# Mutations in a minibinder against a thioesterase domain-containing protein

The target was a thioesterase domain-containing protein: MSEPLSEPGPLNQVAQDLGISRTSWGGGKASYALTVTKSHCNKGGVAFGGIHTVLLDMALGGSLVSTLTKSQWCATTSLTTSFISPAYVDETITAYGEVVKRGRNVAHLKGEIRTESGRVVATATGTWAIWEHKPASMG

The starting minibinder: SSAAEAKYRELASQMTAEERQDKKDELMGAVVSGKLSPEEREDALKYIIAILEAAKENGDLDEDDVQILLDLVRSMLNGATPDFHFPDNQ

The two are predicted to dock like this:
Amino acid sequence: MSEPLSEPGPLNQVAQDLGISRTSWGGGKASYALTVTKSHCNKGGVAFGGIHTVLLDMALGGSLVSTLTKSQWCATTSLTTSFISPAYVDETITAYGEVVKRGRNVAHLKGEIRTESGRVVATATGTWAIWEHKPASMG
Amino acid sequence: SSAAEAKYRELASQMTAEERQDKKDELMGAVVSGKLSPEEREDALKYIIAILEAAKENGDLDEDDVQILLDLVRSMLNGATPDFHFPDNQ
Repeated sequence: MSEPLSEPGPLNQVAQDLGISRTSWGGGKASYALTVTKSHCNKGGVAFGGIHTVLLDMALGGSLVSTLTKSQWCATTSLTTSFISPAYVDETITAYGEVVKRGRNVAHLKGEIRTESGRVVATATGTWAIWEHKPASMG
Repeated sequence: SSAAEAKYRELASQMTAEERQDKKDELMGAVVSGKLSPEEREDALKYIIAILEAAKENGDLDEDDVQILLDLVRSMLNGATPDFHFPDNQ
């Protein structure tokens, strides 16, 4: 049985382009943050809801990946996001993801986005499929 | 084809629970590798579905979990591309 990962891999290109950083990772938890700029905003001047969904997908997925071995991988099967309050330019928002239950084949995850002041921006629940035999397509 | 689907159902029913678990994971890895032709991808997904249906029938895993996996794989057969997460340990 392969050992669990000791550190996360690099951020994907979408996260880099959006200015997302990883703020914590491990033990079935992960967090990712960004500081809202005009480029993240909709025409109403608040962060586009898709930004929150990207952050939450990374936080929930990252929380699960932190429990996986080298030979394991996973895929999102559902992600449900509730948008609670807007995020404004210059606010730093952080998505927190947590494994609620990890079975052999399916994990149940939850998360939320908060501002530095603790205001809840969004919440999420989700399910991820877990697979063995990670393909060597990259190598 | 329907002949291939019938064969996959028969093969899946003859597996042990651990064989079904391992085979579906191997097939999914092949699907996401990007190396299969469109026909091979379709066949692999159909085989995974047959394995999951047999797993459901035999009680290999929780019924809610197997339904979640079936819904995912059926959506992929219909053209969906799920968000995959791969640990980068290289």

Every structure and every effect on binding described here was computed, not measured.

1. The first candidate combined E18W, D22H and F84Y. In the binder's second helix, Glu18 had formed a salt bridge with target Arg104 and Asp22 had grazed target His133, while Phe84, in the C-terminal loop, had rested on target Trp73 and Ala75. According to the prediction, the three mutations made the binder no better or worse at holding the target, so the starting design remained the incumbent. Trp18 found no lasting partner, His22 stayed marginal, and Tyr84 kept only Trp73. New contacts from binder Asp83 and His85 to target Thr76 and Asp57, respectively, may have offset the losses.

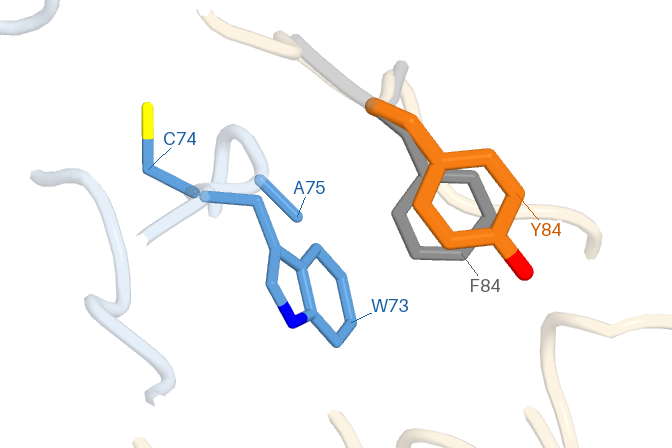
F84Y beside target Trp73, Cys74 and Ala75, with the old side chain in gray, the new one in orange and target residues in blue. Only one of the repeated predictions is pictured each time, with dashes for its possible hydrogen bonds; some don't hold up in repeat predictions, and the text doesn't count them.

2. L61M changed a binder loop leucine that lay against target Asn105. For the binder carrying it, the predicted association was favored over the incumbent, and the mutation was carried forward. Met61 touched the same asparagine, so the contacts did not explain the gain. Perhaps the flexible, unbranched methionine settled more comfortably on that surface.

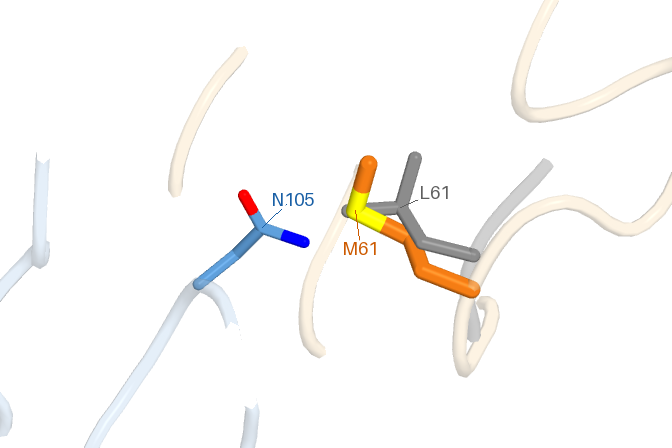
L61M beside target Asn105.

3. D83I replaced an aspartate in the binder's C-terminal loop that sat near the like charge of target Asp57 and shared a main-chain hydrogen bond with target Thr76. With it applied, binding was predicted to be maintained, and the incumbent stayed. Ile83 kept the main-chain bond and packed against Asp57, while binder His85 and Asp22 gained hydrogen bonds to target Asp57 and His133, respectively. The apparent repulsion may have cost little, or its relief was cancelled by placing a hydrophobic group against a carboxylate.

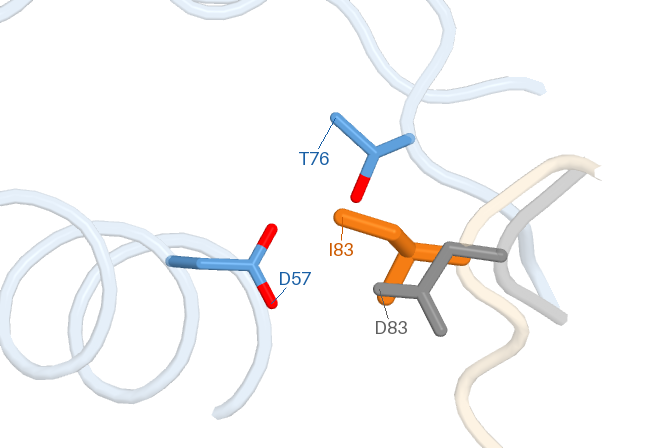
D83I with target Asp57 and Thr76.

4. H85W altered the same loop, where the histidine had packed against target Cys74, paired with its backbone and hydrogen-bonded to target Thr76. The prediction had this mutation making the binder better at holding the target, and the candidate became the incumbent. Trp85 preserved those interactions and also lay against target Asp57, Gly61, Val65 and Trp128. A helical glycine such as Gly61 leaves room for a ring to come close, and the indole probably filled the space between the target's helix and strands more completely than the imidazole had, while still offering a hydrogen-bond donor.

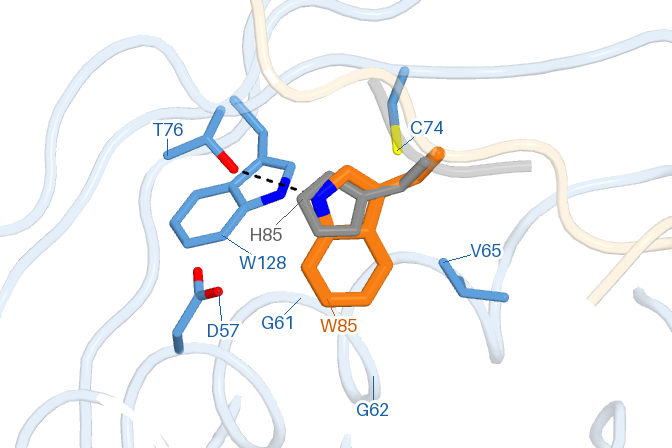
H85W among target Asp57, Gly61, Val65, Cys74, Thr76 and Trp128.

5. K24R exchanged a lysine in the binder's second helix that had hydrogen-bonded to target Asn105. For this candidate, the modelled association was disfavored relative to the incumbent, and it was set aside. Arg24 retained the bond and reached target Trp131, but in the binder's fourth helix Asp65 lost its hydrogen bond to target His108 and Leu69 came away from Asn105. Although the charge was conserved, accommodating the larger guanidinium group seemed to disturb the neighboring helix.

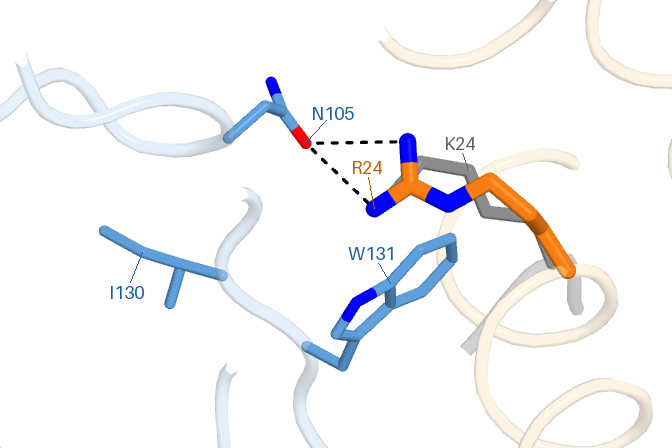
K24R near target Asn105, Ile130 and Trp131.

6. K24H, E26D and P82G came together. Binder Lys24 had its bond to target Asn105, whereas Glu26 and Pro82 had only brushed target His133 and Ala75, respectively. With these applied, predicted binding was greatly reduced. His24 turned to target Trp131, packing and hydrogen-bonding there, and Asp26 and Gly82 made no persistent contact. The salt bridge from binder Glu18 to target Arg104 disappeared, as did the packing of binder Asp25 and Trp85 on target Trp131 and Val65. Glycine could have loosened the loop and aspartate weakened the helix, but no single mutation could be blamed.

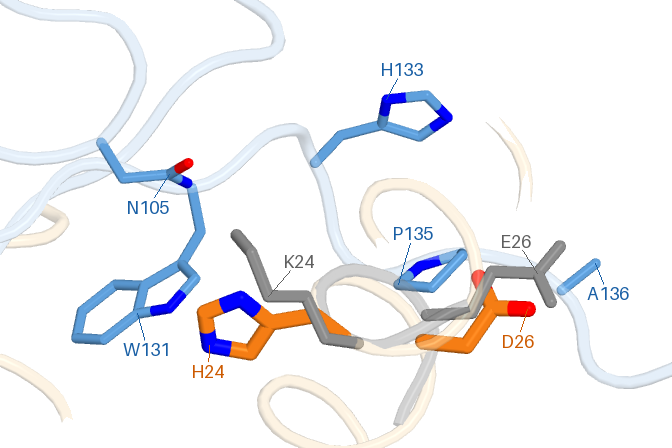
K24H and E26D with target Asn105, Trp131, His133 and Pro135.

7. A4L enlarged an alanine in the binder's first helix that had no stable contact with the target. By the prediction, it left the binder about equally good at holding the target, and it was not retained. Leu4 made no lasting contact either, so its extra hydrophobic surface presumably had nothing on the target to cover.

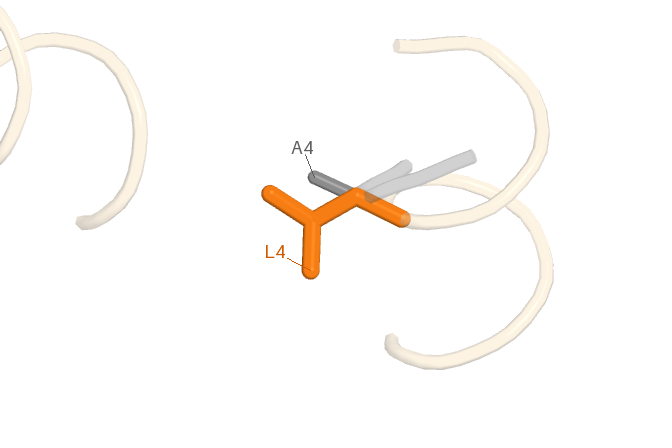
A4L, with no target residue near enough to be drawn.

8. This candidate carried K24N, P87D and D88E. In the incumbent, Lys24 bonded to target Asn105, Pro87 nestled against target Leu5, Val65, Leu68 and Trp73, and Asp88 formed a salt bridge with target Lys134. The computed association was favored over the incumbent, and all three mutations were carried forward. Asp87 took over the bridge to Lys134, while Asn24 and Glu88 only skimmed target Trp131 and Asn12. Binder Val32 and Ser33 gained main-chain hydrogen bonds to target Gly139, and binder Phe84 met target Met138, although binder Asp25 stopped packing on Trp131. A closer grip on the target loop from Lys134 to Gly139 plausibly outweighed the lost proline contacts, but the credit belonged to the set.

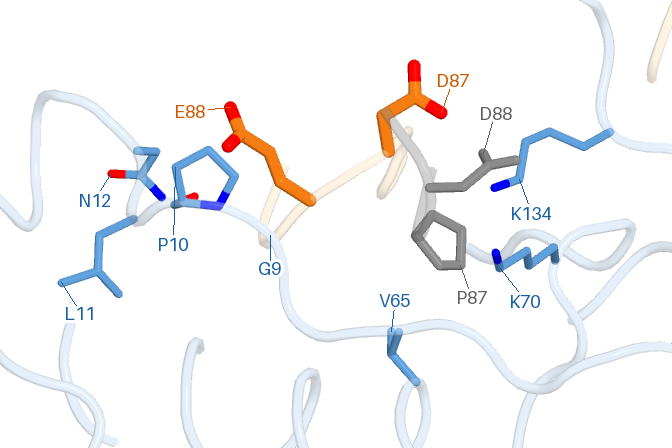
P87D and D88E with target residues including Asn12, Val65, Lys70 and Lys134.

9. D65K reversed a charge in the binder's fourth helix, where the aspartate had touched target Val106 and hydrogen-bonded to target His108. With it applied, modelled binding fell sharply. Lys65 still touched Val106 but made no bond to the histidine. Both bonds to target Gly139 went too, along with the contact between binder Ile68 and target Thr127. Lysine cannot accept a hydrogen bond as a carboxylate does, and losing that anchor may have unsettled the wider interface.

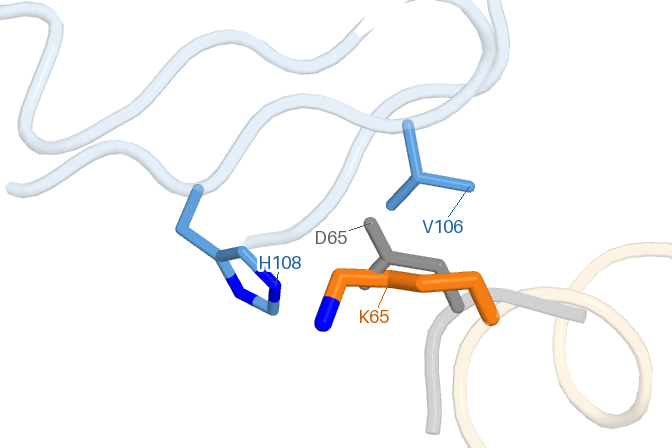
D65K beside target Val106 and His108.

10. I68Y fell one turn along that helix, where the isoleucine sat on the target's strand residues Thr77, Val106 and Thr127. According to the prediction, it made the binder far worse at holding the target. Tyr68 kept all three partners and added a hydrogen bond to Thr77, and the binder's C-terminal loop picked up contacts. However, binder Val32 left target Pro135, and the bonds to target Gly139 broke. The ring was probably too bulky to let the helix sit as before, so a local gain came at a price elsewhere.

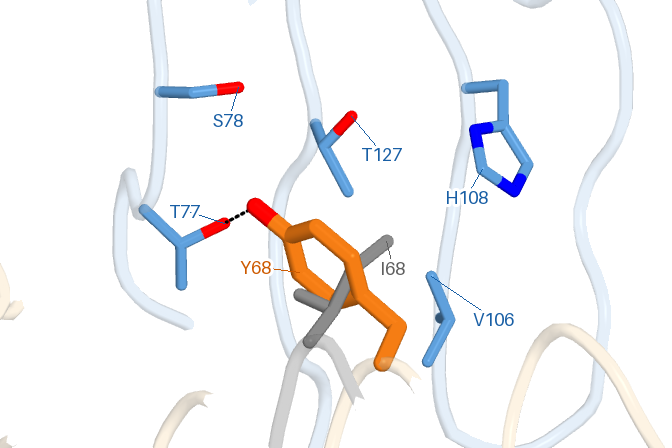
I68Y against target Thr77, Ser78, Val106, His108 and Thr127.

11. D65M, W85L and N89M were introduced jointly. Binder Asp65 had engaged target Val106 and His108, Trp85 had lain between the target's helix and strands, bonded to Cys74 and Thr76, and Asn89 had scarcely reached target Asn12. For the binder carrying them, the predicted association was strongly disfavored relative to the incumbent. Met65 kept only Val106, Leu85 merely grazed target Trp73 and Cys74, and Met89 found target Val65. Binder Asp83 lost its bonds to Thr76, and Met61 left target Asn105. Removing the indole likely unseated the loop, though its effect could not be separated from that of the other mutations.

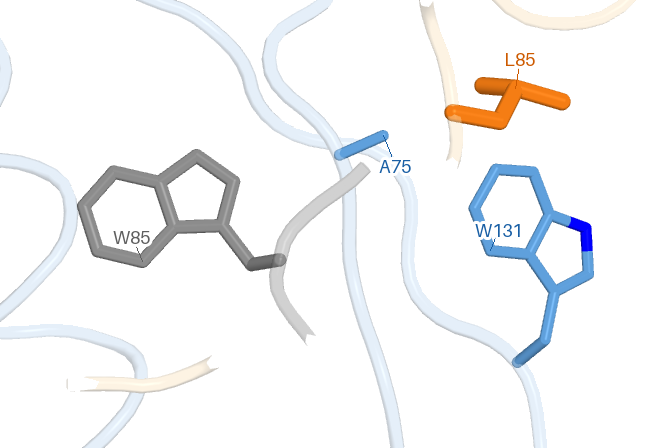
W85L near target Ala75 and Trp131, with the old binder laid onto the new pose.

12. D25R changed an aspartate in the binder's second helix that had leaned on target Glu132 and hydrogen-bonded to its backbone. With this mutation, binding was expected to be much reduced. Arg25 lay along target Glu132 and His133 without that bond, and the binder also lost its links to target Met138 and Gly139. Arginine might look a natural partner for glutamate, but no salt bridge formed. What mattered was apparently a short acceptor for the target's main chain.

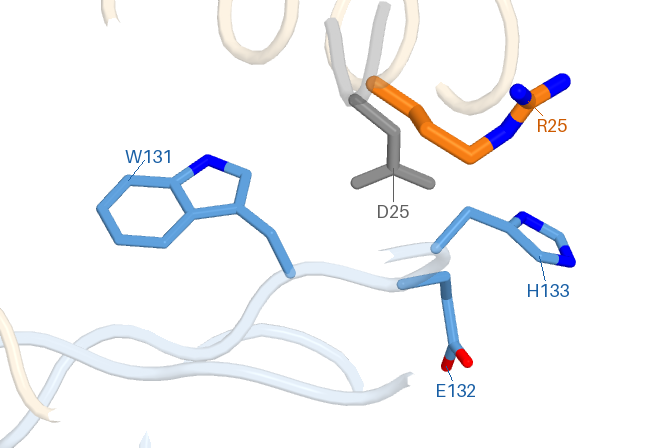
D25R with target Trp131, Glu132 and His133.

13. N24Q added a methylene to a binder asparagine that had only just reached target Trp131. The calculation found the binder neither better nor worse at holding the target, and Asn24 stayed. Gln24 packed against Trp131 and hydrogen-bonded to it, and binder Asp25 gained a salt bridge with target Arg104. Why these additions brought no benefit was unclear, although exposed polar interactions often do little more than repay the cost of displacing water.

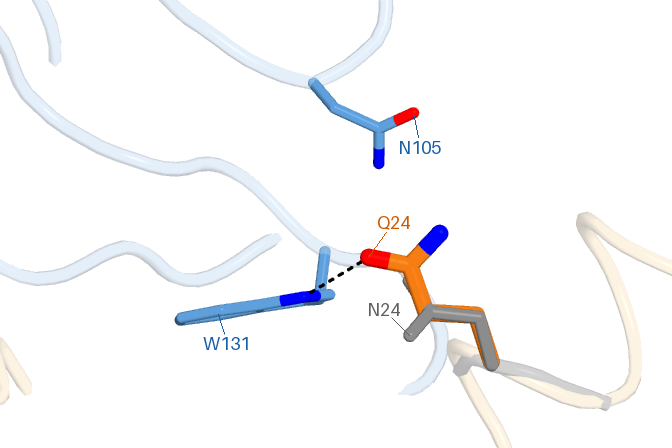
N24Q near target Asn105 and Trp131.

14. I68F returned to the binder isoleucine resting on target Thr77, Val106 and Thr127. For this candidate, the computed association was heavily disfavored relative to the incumbent. Phe68 touched the same residues, but the bonds to target Gly139 were lost and binder Met61 parted from target Asn105. Since phenylalanine fared as tyrosine had, the trouble seemed to lie in the size and shape of the ring rather than in the hydroxyl.

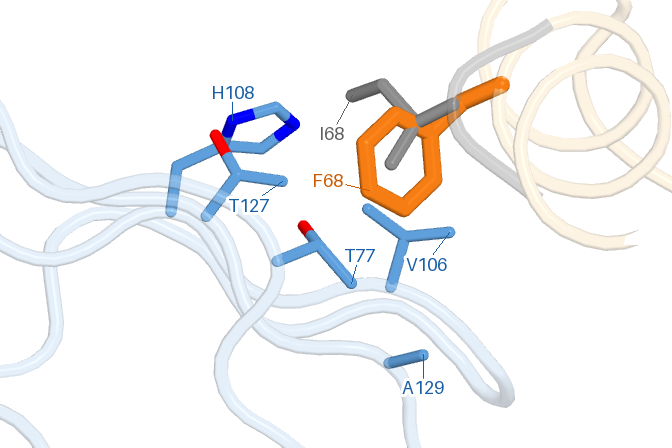
I68F against target Thr77, Val106, His108, Thr127 and Ala129.

15. F84V trimmed a binder loop residue whose ring had contacted target Trp73, Ala75, Trp131 and Met138. With it applied, predicted binding was roughly maintained, and the incumbent was unchanged. Val84 held on to Trp73 alone, and binder Val32 slipped off target Pro135. As the earlier tyrosine had also suggested, hydrophobic contact with Trp73 may have been most of what this position needed.

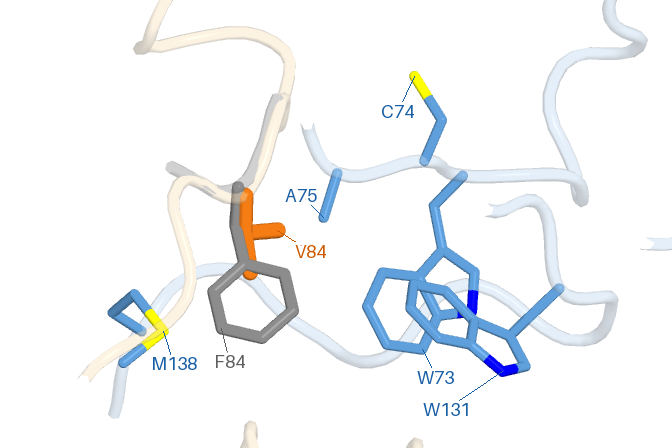
F84V among target Trp73, Cys74, Ala75, Trp131 and Met138.

16. D25G, I68V and F84E were combined. Binder Asp25 had bonded to the backbone of target Glu132, Ile68 had covered target Thr77, Val106 and Thr127, and Phe84 had occupied the hydrophobic patch around target Trp73. According to the prediction, they made the binder much worse at holding the target. The binder shifted position, with Gly25 making only glancing contacts, Val68 losing Thr127, and Glu84 lying near the like charge of target Asp57. Binder Asp22 engaged target His133, but the contacts with target Pro135 and Gly139 went. A missing hydrogen bond, thinner packing and repulsion could each have contributed.

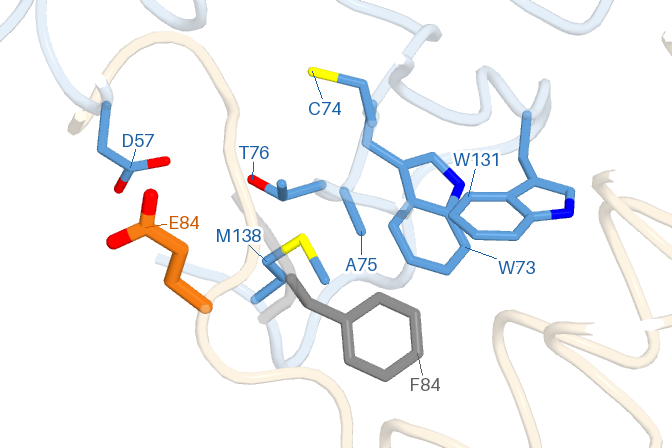
F84E with target residues including Asp57, Trp73, Ala75, Trp131 and Met138.

The best design was candidate 8, which carried K24N, L61M, H85W, P87D and D88E and was predicted, with a confidently modelled interface, to bind far better than the start: SSAAEAKYRELASQMTAEERQDKNDELMGAVVSGKLSPEEREDALKYIIAILEAAKENGDMDEDDVQILLDLVRSMLNGATPDFWFDENQ

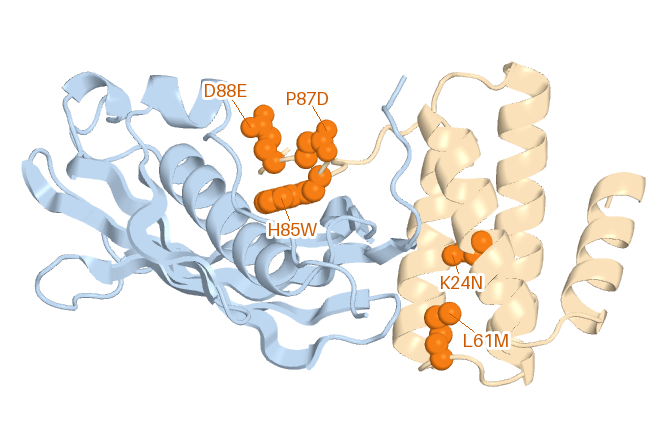
The final complex, with the target in pale blue, the binder in pale orange and the side chains that differ from the start as orange spheres.

The predictions favored a binder that held this target with two helices and a loop. In the C-terminal loop, they preferred tryptophan at 85, reaching target Gly61, Val65 and Trp128, with main-chain pairing to target Cys74 and Thr76. Methionine at binder position 61, against target Asn105, was the only other gain traced to one mutation. Binder Asp87, facing target Lys134, was favored as part of a set.

On the binder's helices, the models favored short acceptors at 25 and 65, for the target's Glu132 backbone and His108, and a medium aliphatic side chain such as isoleucine at 68. Binder Met28, Val32, Leu69 and Leu72 supplied hydrophobic packing but were never varied, while 83 tolerated isoleucine and 84 valine. The substitutions to avoid were aromatic rings at 68, positive charges at 25 or 65, arginine at 24 and, less certainly, leucine at 85. Added local contacts were a poor guide to predicted binding, and several of the largest setbacks coincided with losing the main-chain bonds from binder Val32 and Ser33 to target Gly139.